The starting design is a 64-residue, three-helix minibinder with no reliable predicted placement on its target, an Rrf2 family transcriptional regulator from Chloroflexota. All structures here, and every gain or loss in binding, are computed predictions that have not been checked by experiment.

Target sequence: MKLSTRTRYGTRALLELALHRSETPVFLKDIAREQEISLPYLEHIIAPLIAGGIIRSTKGPRGGISLARKPQDIRLIEITRLLEGSLAPVECIDNPGVCTRSSACVTRDVWTKMKEGMDEVLESTTLQDLVENHRKKSAAEPSMFYI

Starting design: QSIKEEYFELASRFLDAVFDGGASDEEFERVEREYYELRERYPDELGREVIERYYERREREEEQ

Co-folded model of the target and the binder:
């Protein structure tokens, strides 16, 4: 069970948009530079988010992107579903036919409980929560020059 | 299917307009509206398949 690189960079891009204090769109090239990834790779990440209505594009690559909804209204489960689909600790939770003994497997109850816990975290966490955590960590970590 | 193909073609036009530009403001707004209206009528699983097809096509075009 592992979140893809696409989800990690996609969530970081969304956080960058949320931290942007201006209502002006942010250019993809600037996000790609900040994330140290290629522009084509960033476009690959952003496309599902645009198609899913989390990010709005202002016409073409020169128009930039912005959040389509307030950060407090964007939940992490929406982001992960657009970029990953369903997350499960083991395959048999999402596909009962994969394990020939899935209906009788007593350990499946544990994996189901783990999946429910992950979904609860993703459901209850908003992009705004990440913004607030980012600000708290930035304020608490002194510059390396003070060490 | 022709309905699945219609969805792919509209999504492709929308995403091309987003990433490549070239559409007028009026055309962009029309394609955007049509895409989101059509998207609401299809299951989320199909939408993910359409995006995967879009990038497979785009990668092939860039290799040529």
């Amino acid at each position: 069970m592992k979140l893809s690189t696409r989800t990690r960079y996609g969530t970081r891009a969304l956080l960058e948009l949320a931290l942007h204090r201006s209502e002006t769109p942010v250019f993809l090239k600037d996000i790609a530079r900040e994330q140290e990834i290629s522009l084509p790779y960033l476009e690959h990440i952003i496309a599902p988010l645009i198609a899913g209505g989390i990010i709005r594009s202002t016409k073409g690559p020169r128009g930039g992107i912005s959040l389509a909804r307030k950060p407090q209204d964007i939940r992490l489960i929406e982001i992960t579903r657009l970029l990953e689909g369903s997350l499960a600790p083991v395959e048999c939770i999402d596909n009962p036919g994969v394990c020939t003994r899935s209906s009788a497997c007593v350990t499946r109850d544990v994996w189901t409980k783990m999946k429910e816990g992950m979904d609860e975290v993703l459901e209850s966490t908003t992009l705004q929560d990440l913004v607030e955590n980012h600000r708290k960590k930035s304020a608490a970590e002194p510059s390396m020059f003070y060490i | 299917q022709s309905i699945k193909e219609e969805y792919f073609e509209l999504a492709s036009r929308f995403l091309d307009a987003v990433f490549d530009g070239g559409a007028s403001d009026e055309e962009f707004e029309r394609v955007e509206r049509e895409y989101y209206e059509l998207r609401e009528r299809y299951p989320d699983e199909l939408g993910r398949e359409v995006i995967e097809r879009y990038y497979e096509r785009r990668e092939r075009e860039e290799e040529q």

Step 1 makes F19Y+Y35R, and the variant ranks worse than the start. The changes add a hydroxyl to a ring in binder helix 1 and replace a ring in helix 2 with a positive side chain. Neither design settles on the target, so contacts cannot explain the result. The start remains the reference, the best design so far, on which each step is built.

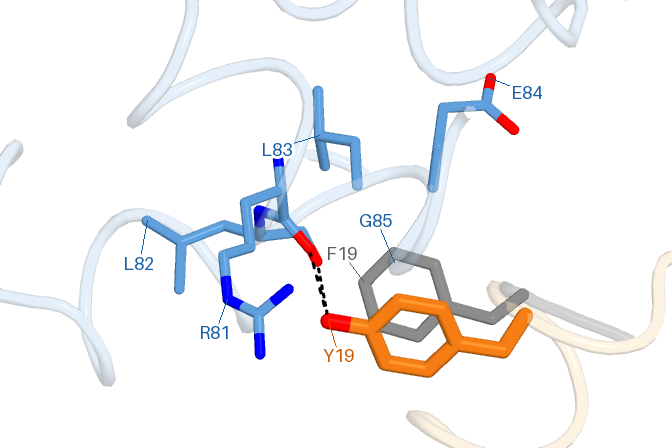
F19Y near target R81 to G85, with the old binder laid onto the new pose; in close-ups the old side chain is gray, the new one orange and target residues blue. The close-ups each come from a single predicted structure, whose polar contacts are dashed; some don't hold up in repeat predictions, and the text doesn't count them.

Step 2, Y7F+Y55M, gives a far better predicted binder and becomes the reference. The design now has a defined pose, in which M55 in helix 3 lies against target H44, while F7 in helix 1 makes no lasting target contact. Flexible methionine may fit against the histidine ring better than tyrosine, but F7 could also help through the binder's fold, and the two effects are not separated.

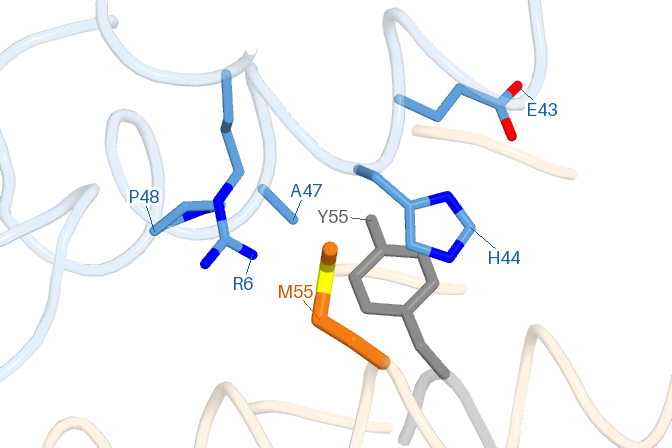
Y55M with target R6, E43, H44, A47 and P48.

In step 3, D25N+R48Q is predicted to be deleterious and is dropped. D25 in helix 2 forms a salt bridge with target K59, which uncharged N25 only brushes. In helix 3, Q48 retains the arginine's hydrogen bond to the target R81 backbone, adds one to L82, and packs against L82 instead of G85. The lost charge pair is a plausible cost, though shortening residue 48 may also matter.

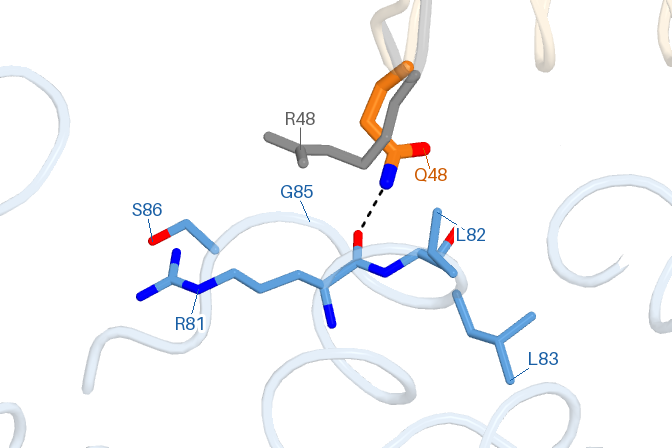
R48Q with target R81, L82, L83, G85 and S86.

Step 4 introduces E32R+I51V, which ranks better and is carried forward. In helix 2, E32 only grazes target R56 and S57, whereas R32 hydrogen-bonds to the S57 backbone, despite lying near the positive R56. In helix 3, the smaller V51 rests on target A47 and P48, where isoleucine meets P48 and A51. Binder F28 also gains target T58, and binder R39 moves from target G52 to A51. Either change could underlie this apparently better fit.

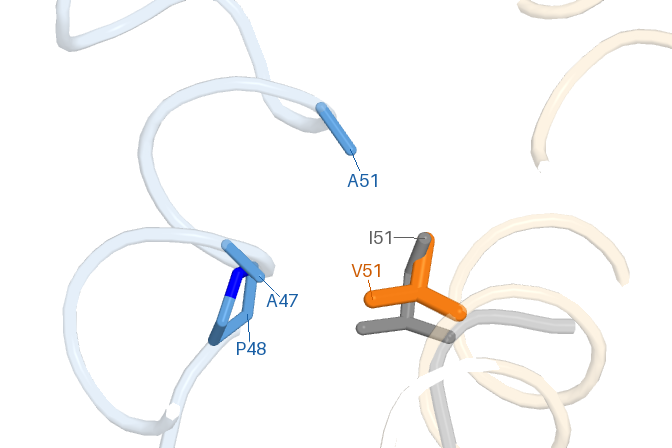
I51V with target A47, P48 and A51.

With L15N, step 5 leaves the design far less likely to bind, by the model, and the reference stands. L15 in helix 1 has only glancing contact with target A47 and I50, yet the variant loses its defined pose. Asparagine is polar and a poor helix former, so leucine probably supports the fold or the nonpolar face that meets the target.

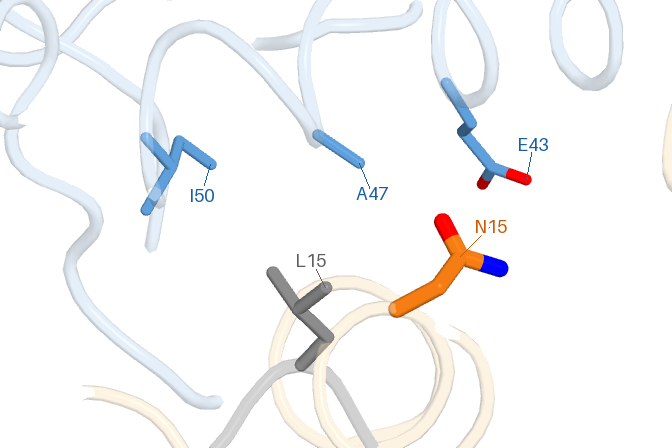
L15N with target E43, A47 and I50.

Step 6, R58E, ranks worse and is not kept. R58 in helix 3 forms a salt bridge with target E43; glutamate gives this up and lies against target H44. Binder E62 also ceases to sit close to the like-charged target E43, but that relief seems too small to compensate. This single change suggests that a positive partner for E43 is useful.

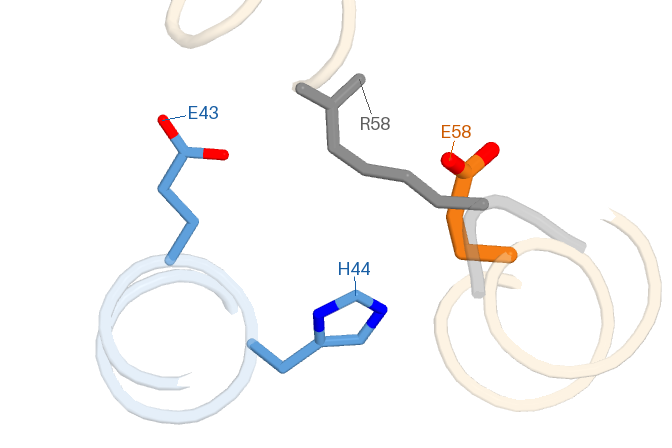
R58E with target E43 and H44.

In step 7, Y36I produces a far poorer predicted binder and is discarded. Y36 in helix 2 hydrogen-bonds to the target I50 backbone and covers A51 and G53. With isoleucine, the binder has no dependable placement. The shorter side chain lacks both a hydroxyl and a flat ring to lay over these small residues, and either loss could be responsible.

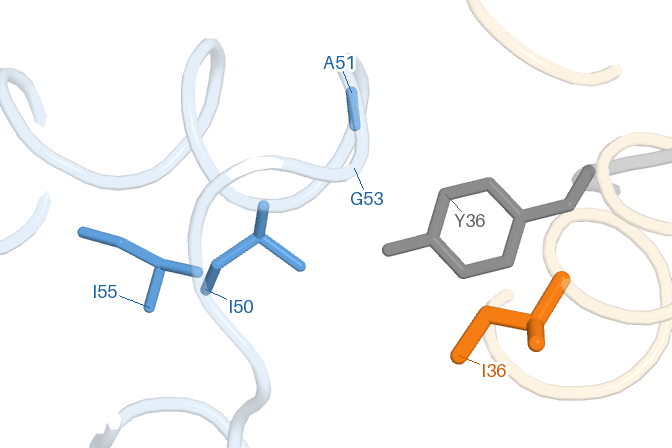
Y36I with target I50, A51, G53 and I55.

Step 8 combines E29Y+R39M and is predicted to be strongly deleterious, so the reference holds. Both positions are in helix 2. E29 skims target R56, while Y29 finds no consistent partner. R39 packs against target A51 and hydrogen-bonds to its backbone, whereas M39 simply rests on G52. The lost bond, the altered charges or an unpartnered aromatic ring could each contribute.

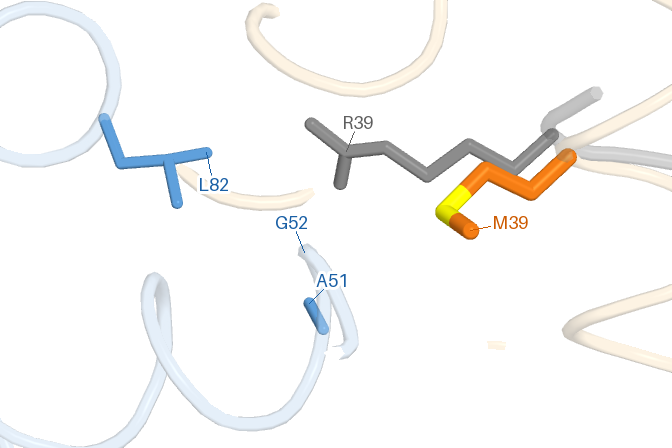
R39M with target A51, G52 and L82.

Step 9, A23G+R39P+E59G, ranks far worse and is set aside. In the reference, the backbone of loop residue A23 hydrogen-bonds to target K59, R39 engages target A51, and E59 in helix 3 lightly touches target H44. The variant cannot be placed reliably. Proline disrupts helices and glycine loosens the backbone, so damage to the binder's shape is a reasonable inference.

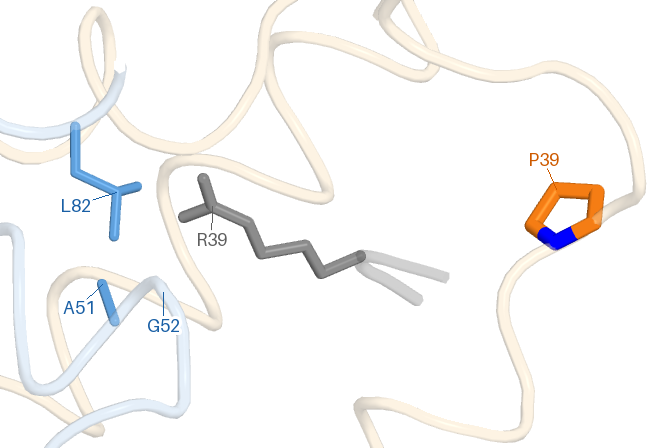
R39P with target A51, G52 and L82, the variant laid onto the earlier design's pose.

In step 10, L15Q+R58Q+E59V makes binding much less likely, by the model, and none of the changes is kept. The defined pose is again lost. Q15 puts a polar group where leucine borders target A47 and I50, Q58 removes the charge that pairs with target E43, and V59 is a weaker helix former beside target H44. The first two echo steps 5 and 6, though their shares here are unknown.

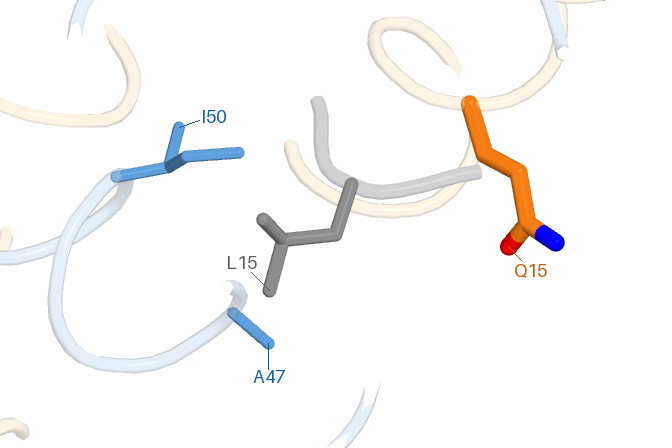
L15Q with target A47 and I50, the variant laid onto the earlier design's pose.

Step 11, L46V, is predicted to be neutral, and the reference keeps leucine. Neither side chain at this helix 3 position holds a contact with the target, which may be why a smaller nonpolar residue is tolerated.

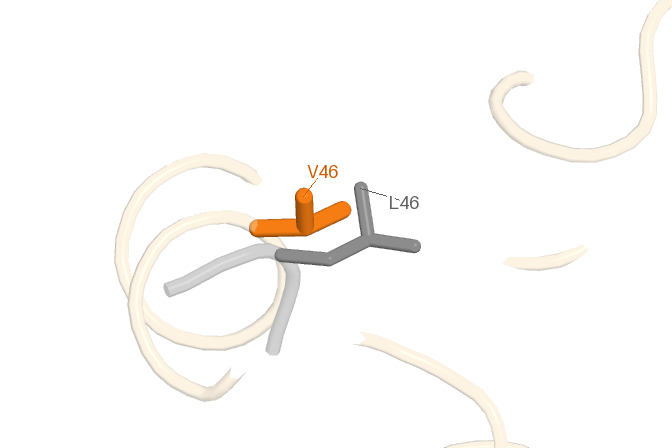
L46V, with no target residue close enough to be drawn.

Step 12 makes R48Q+E52H, a poorer predicted binder that is not retained. Residue 48 trades packing against target G85 for a hydrogen bond to the R81 backbone. A turn further along helix 3, H52 loses the glutamate's faint contact with target R6. Both variants carrying Q48 thus rank worse, hinting that arginine's reach or charge is useful, although neither isolates it.

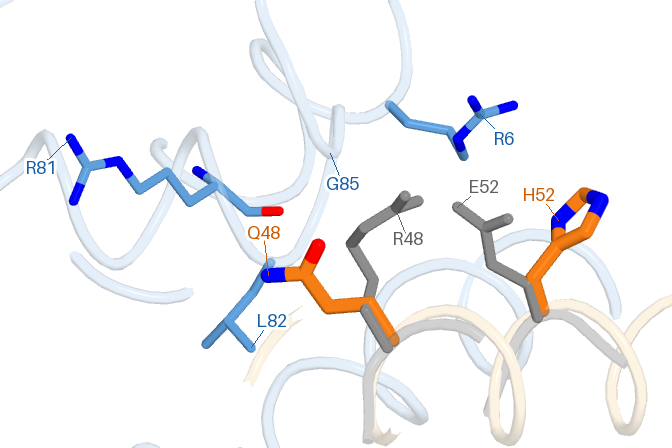
R48Q+E52H with target R6, R81, L82 and G85.

In step 13, G47I is predicted to be beneficial and joins the reference. Glycine in helix 3 offers the target no steady contact, while isoleucine reaches target A51 and L82. Binder D44 also comes against L82, and binder R39 gives up its hydrogen bond and packing with A51. Filling a nonpolar gap appears to outweigh that loss, and replacing glycine may also steady the helix.

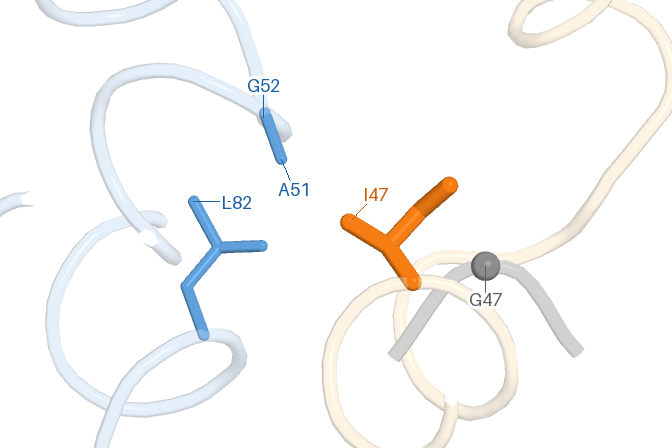
G47I with target A51, G52 and L82.

Step 14, E52Q+E63R, ranks about level with the reference, which stays. E52 by now forms a salt bridge with target R6, and Q52 loses it. Residue 63, at the end of helix 3, has no regular partner in either form, while binder R39 gains packing against target G52. The bridge to R6 seems dispensable, unless the other effects mask its loss.

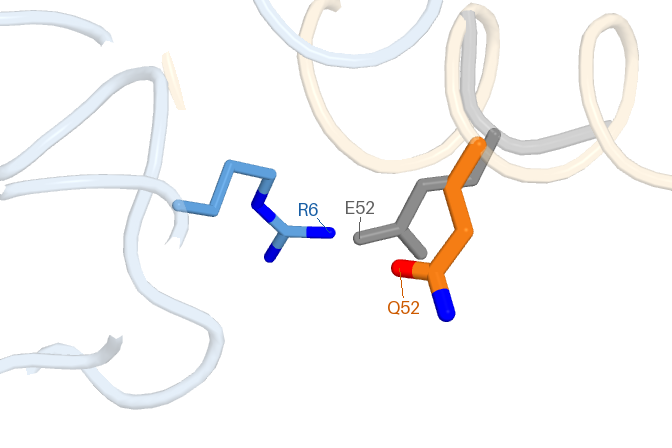
E52Q with target R6.

With R39H+R48Y, step 15 ranks far worse and is dropped. R48 lies along target L82 to G85; Y48 keeps much of that packing and hydrogen-bonds to the R81 and G85 backbones, while H39 just reaches target L82. However, the whole pose shifts. Binder V18 and F19 gain target I50, and the binder A23 backbone bonds to target R56. In exchange, binder F14 leaves I50, F19 leaves target E43, and binder A17 loses its backbone bond with target G60. The new local bonds apparently do not repay the displacement of helix 1.

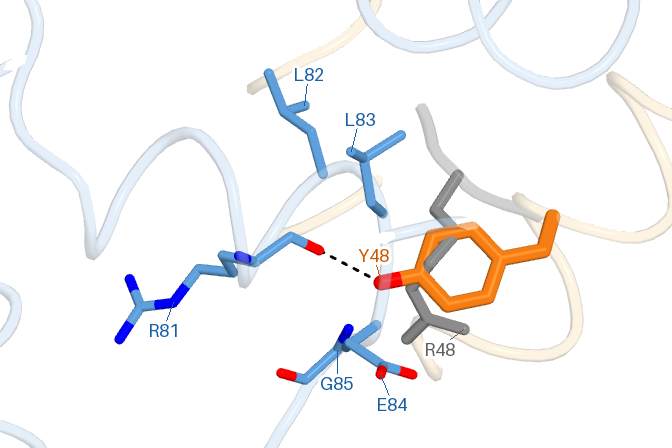
R48Y with target R81, L82, L83, E84 and G85.

Step 16 makes R39H alone, which is neutral in the prediction and is not adopted. Histidine packs against target G52, where arginine only skirts A51 and G52. This points to R48Y, by itself or in combination with H39, as the source of the large drop in step 15.

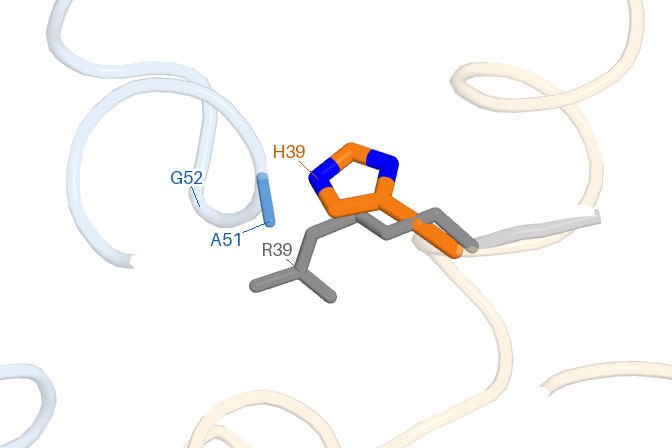
R39H with target A51 and G52.

Step 17, D20V+R39K+E52R, yields a better predicted binder and becomes the reference. V20 in helix 1 grazes target P61, just as aspartate does. K39 settles against target G52, R52 abandons the salt bridge with target R6, and binder R48 gains a hydrogen bond to the target R81 backbone. The added contacts or the removal of two negative charges may help, but no single change can be credited.

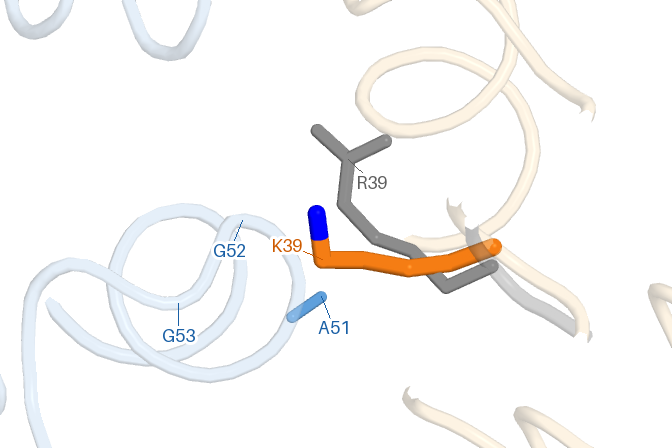
R39K with target A51, G52 and G53.

The best design overall is that of step 17, carrying Y7F+D20V+E32R+R39K+G47I+I51V+E52R+Y55M. It ranks far better than the start and has a confidently predicted interface.

Final design: QSIKEEFFELASRFLDAVFVGGASDEEFERVRREYYELKERYPDELIREVVRRYMERREREEEQ

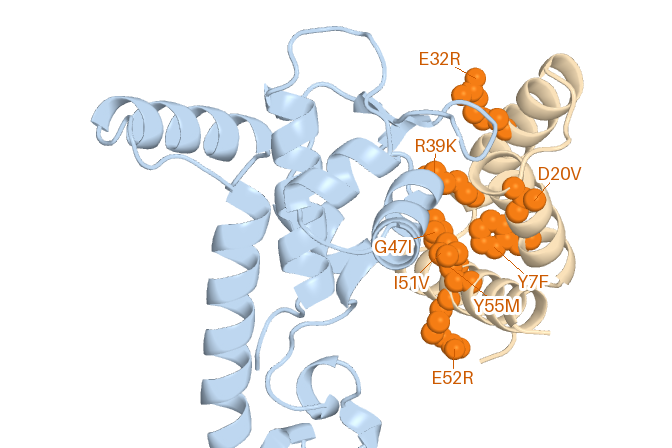
The final complex, with the target pale blue, the binder pale orange and side chains that differ from the start as orange spheres.

The predictions favor a binder that covers the target helix from E43 to G52 with nonpolar and aromatic side chains. From helix 3, I47 meets target A51, V51 meets A47 and P48, and M55 meets E43 and H44; only I47 shows its benefit in isolation. From helix 1, F14 covers target I50 and F19 covers E43 and A47, with a nonpolar L15 apparently supporting them. From helix 2, Y35 and Y36 pair ring packing with hydrogen bonds to the target A51 and I50 backbones, a role isoleucine does not fill at position 36.

Around this patch, the favored design sets a positive R58 against target E43, a negative D25 against target K59, and a long, flexible R48 along target R81 to E84. Binder A17 and V18 bond backbone to backbone with target G60, and binder R32 bonds to the target S57 backbone. Position 39 accepts arginine, histidine or lysine, and a salt bridge to target R6 appears optional. The predictions argue against polar residues at binder position 15, charge reversal at 58 and, less certainly because they come with other changes, glutamine or tyrosine at 48 and new proline or glycine within the helices.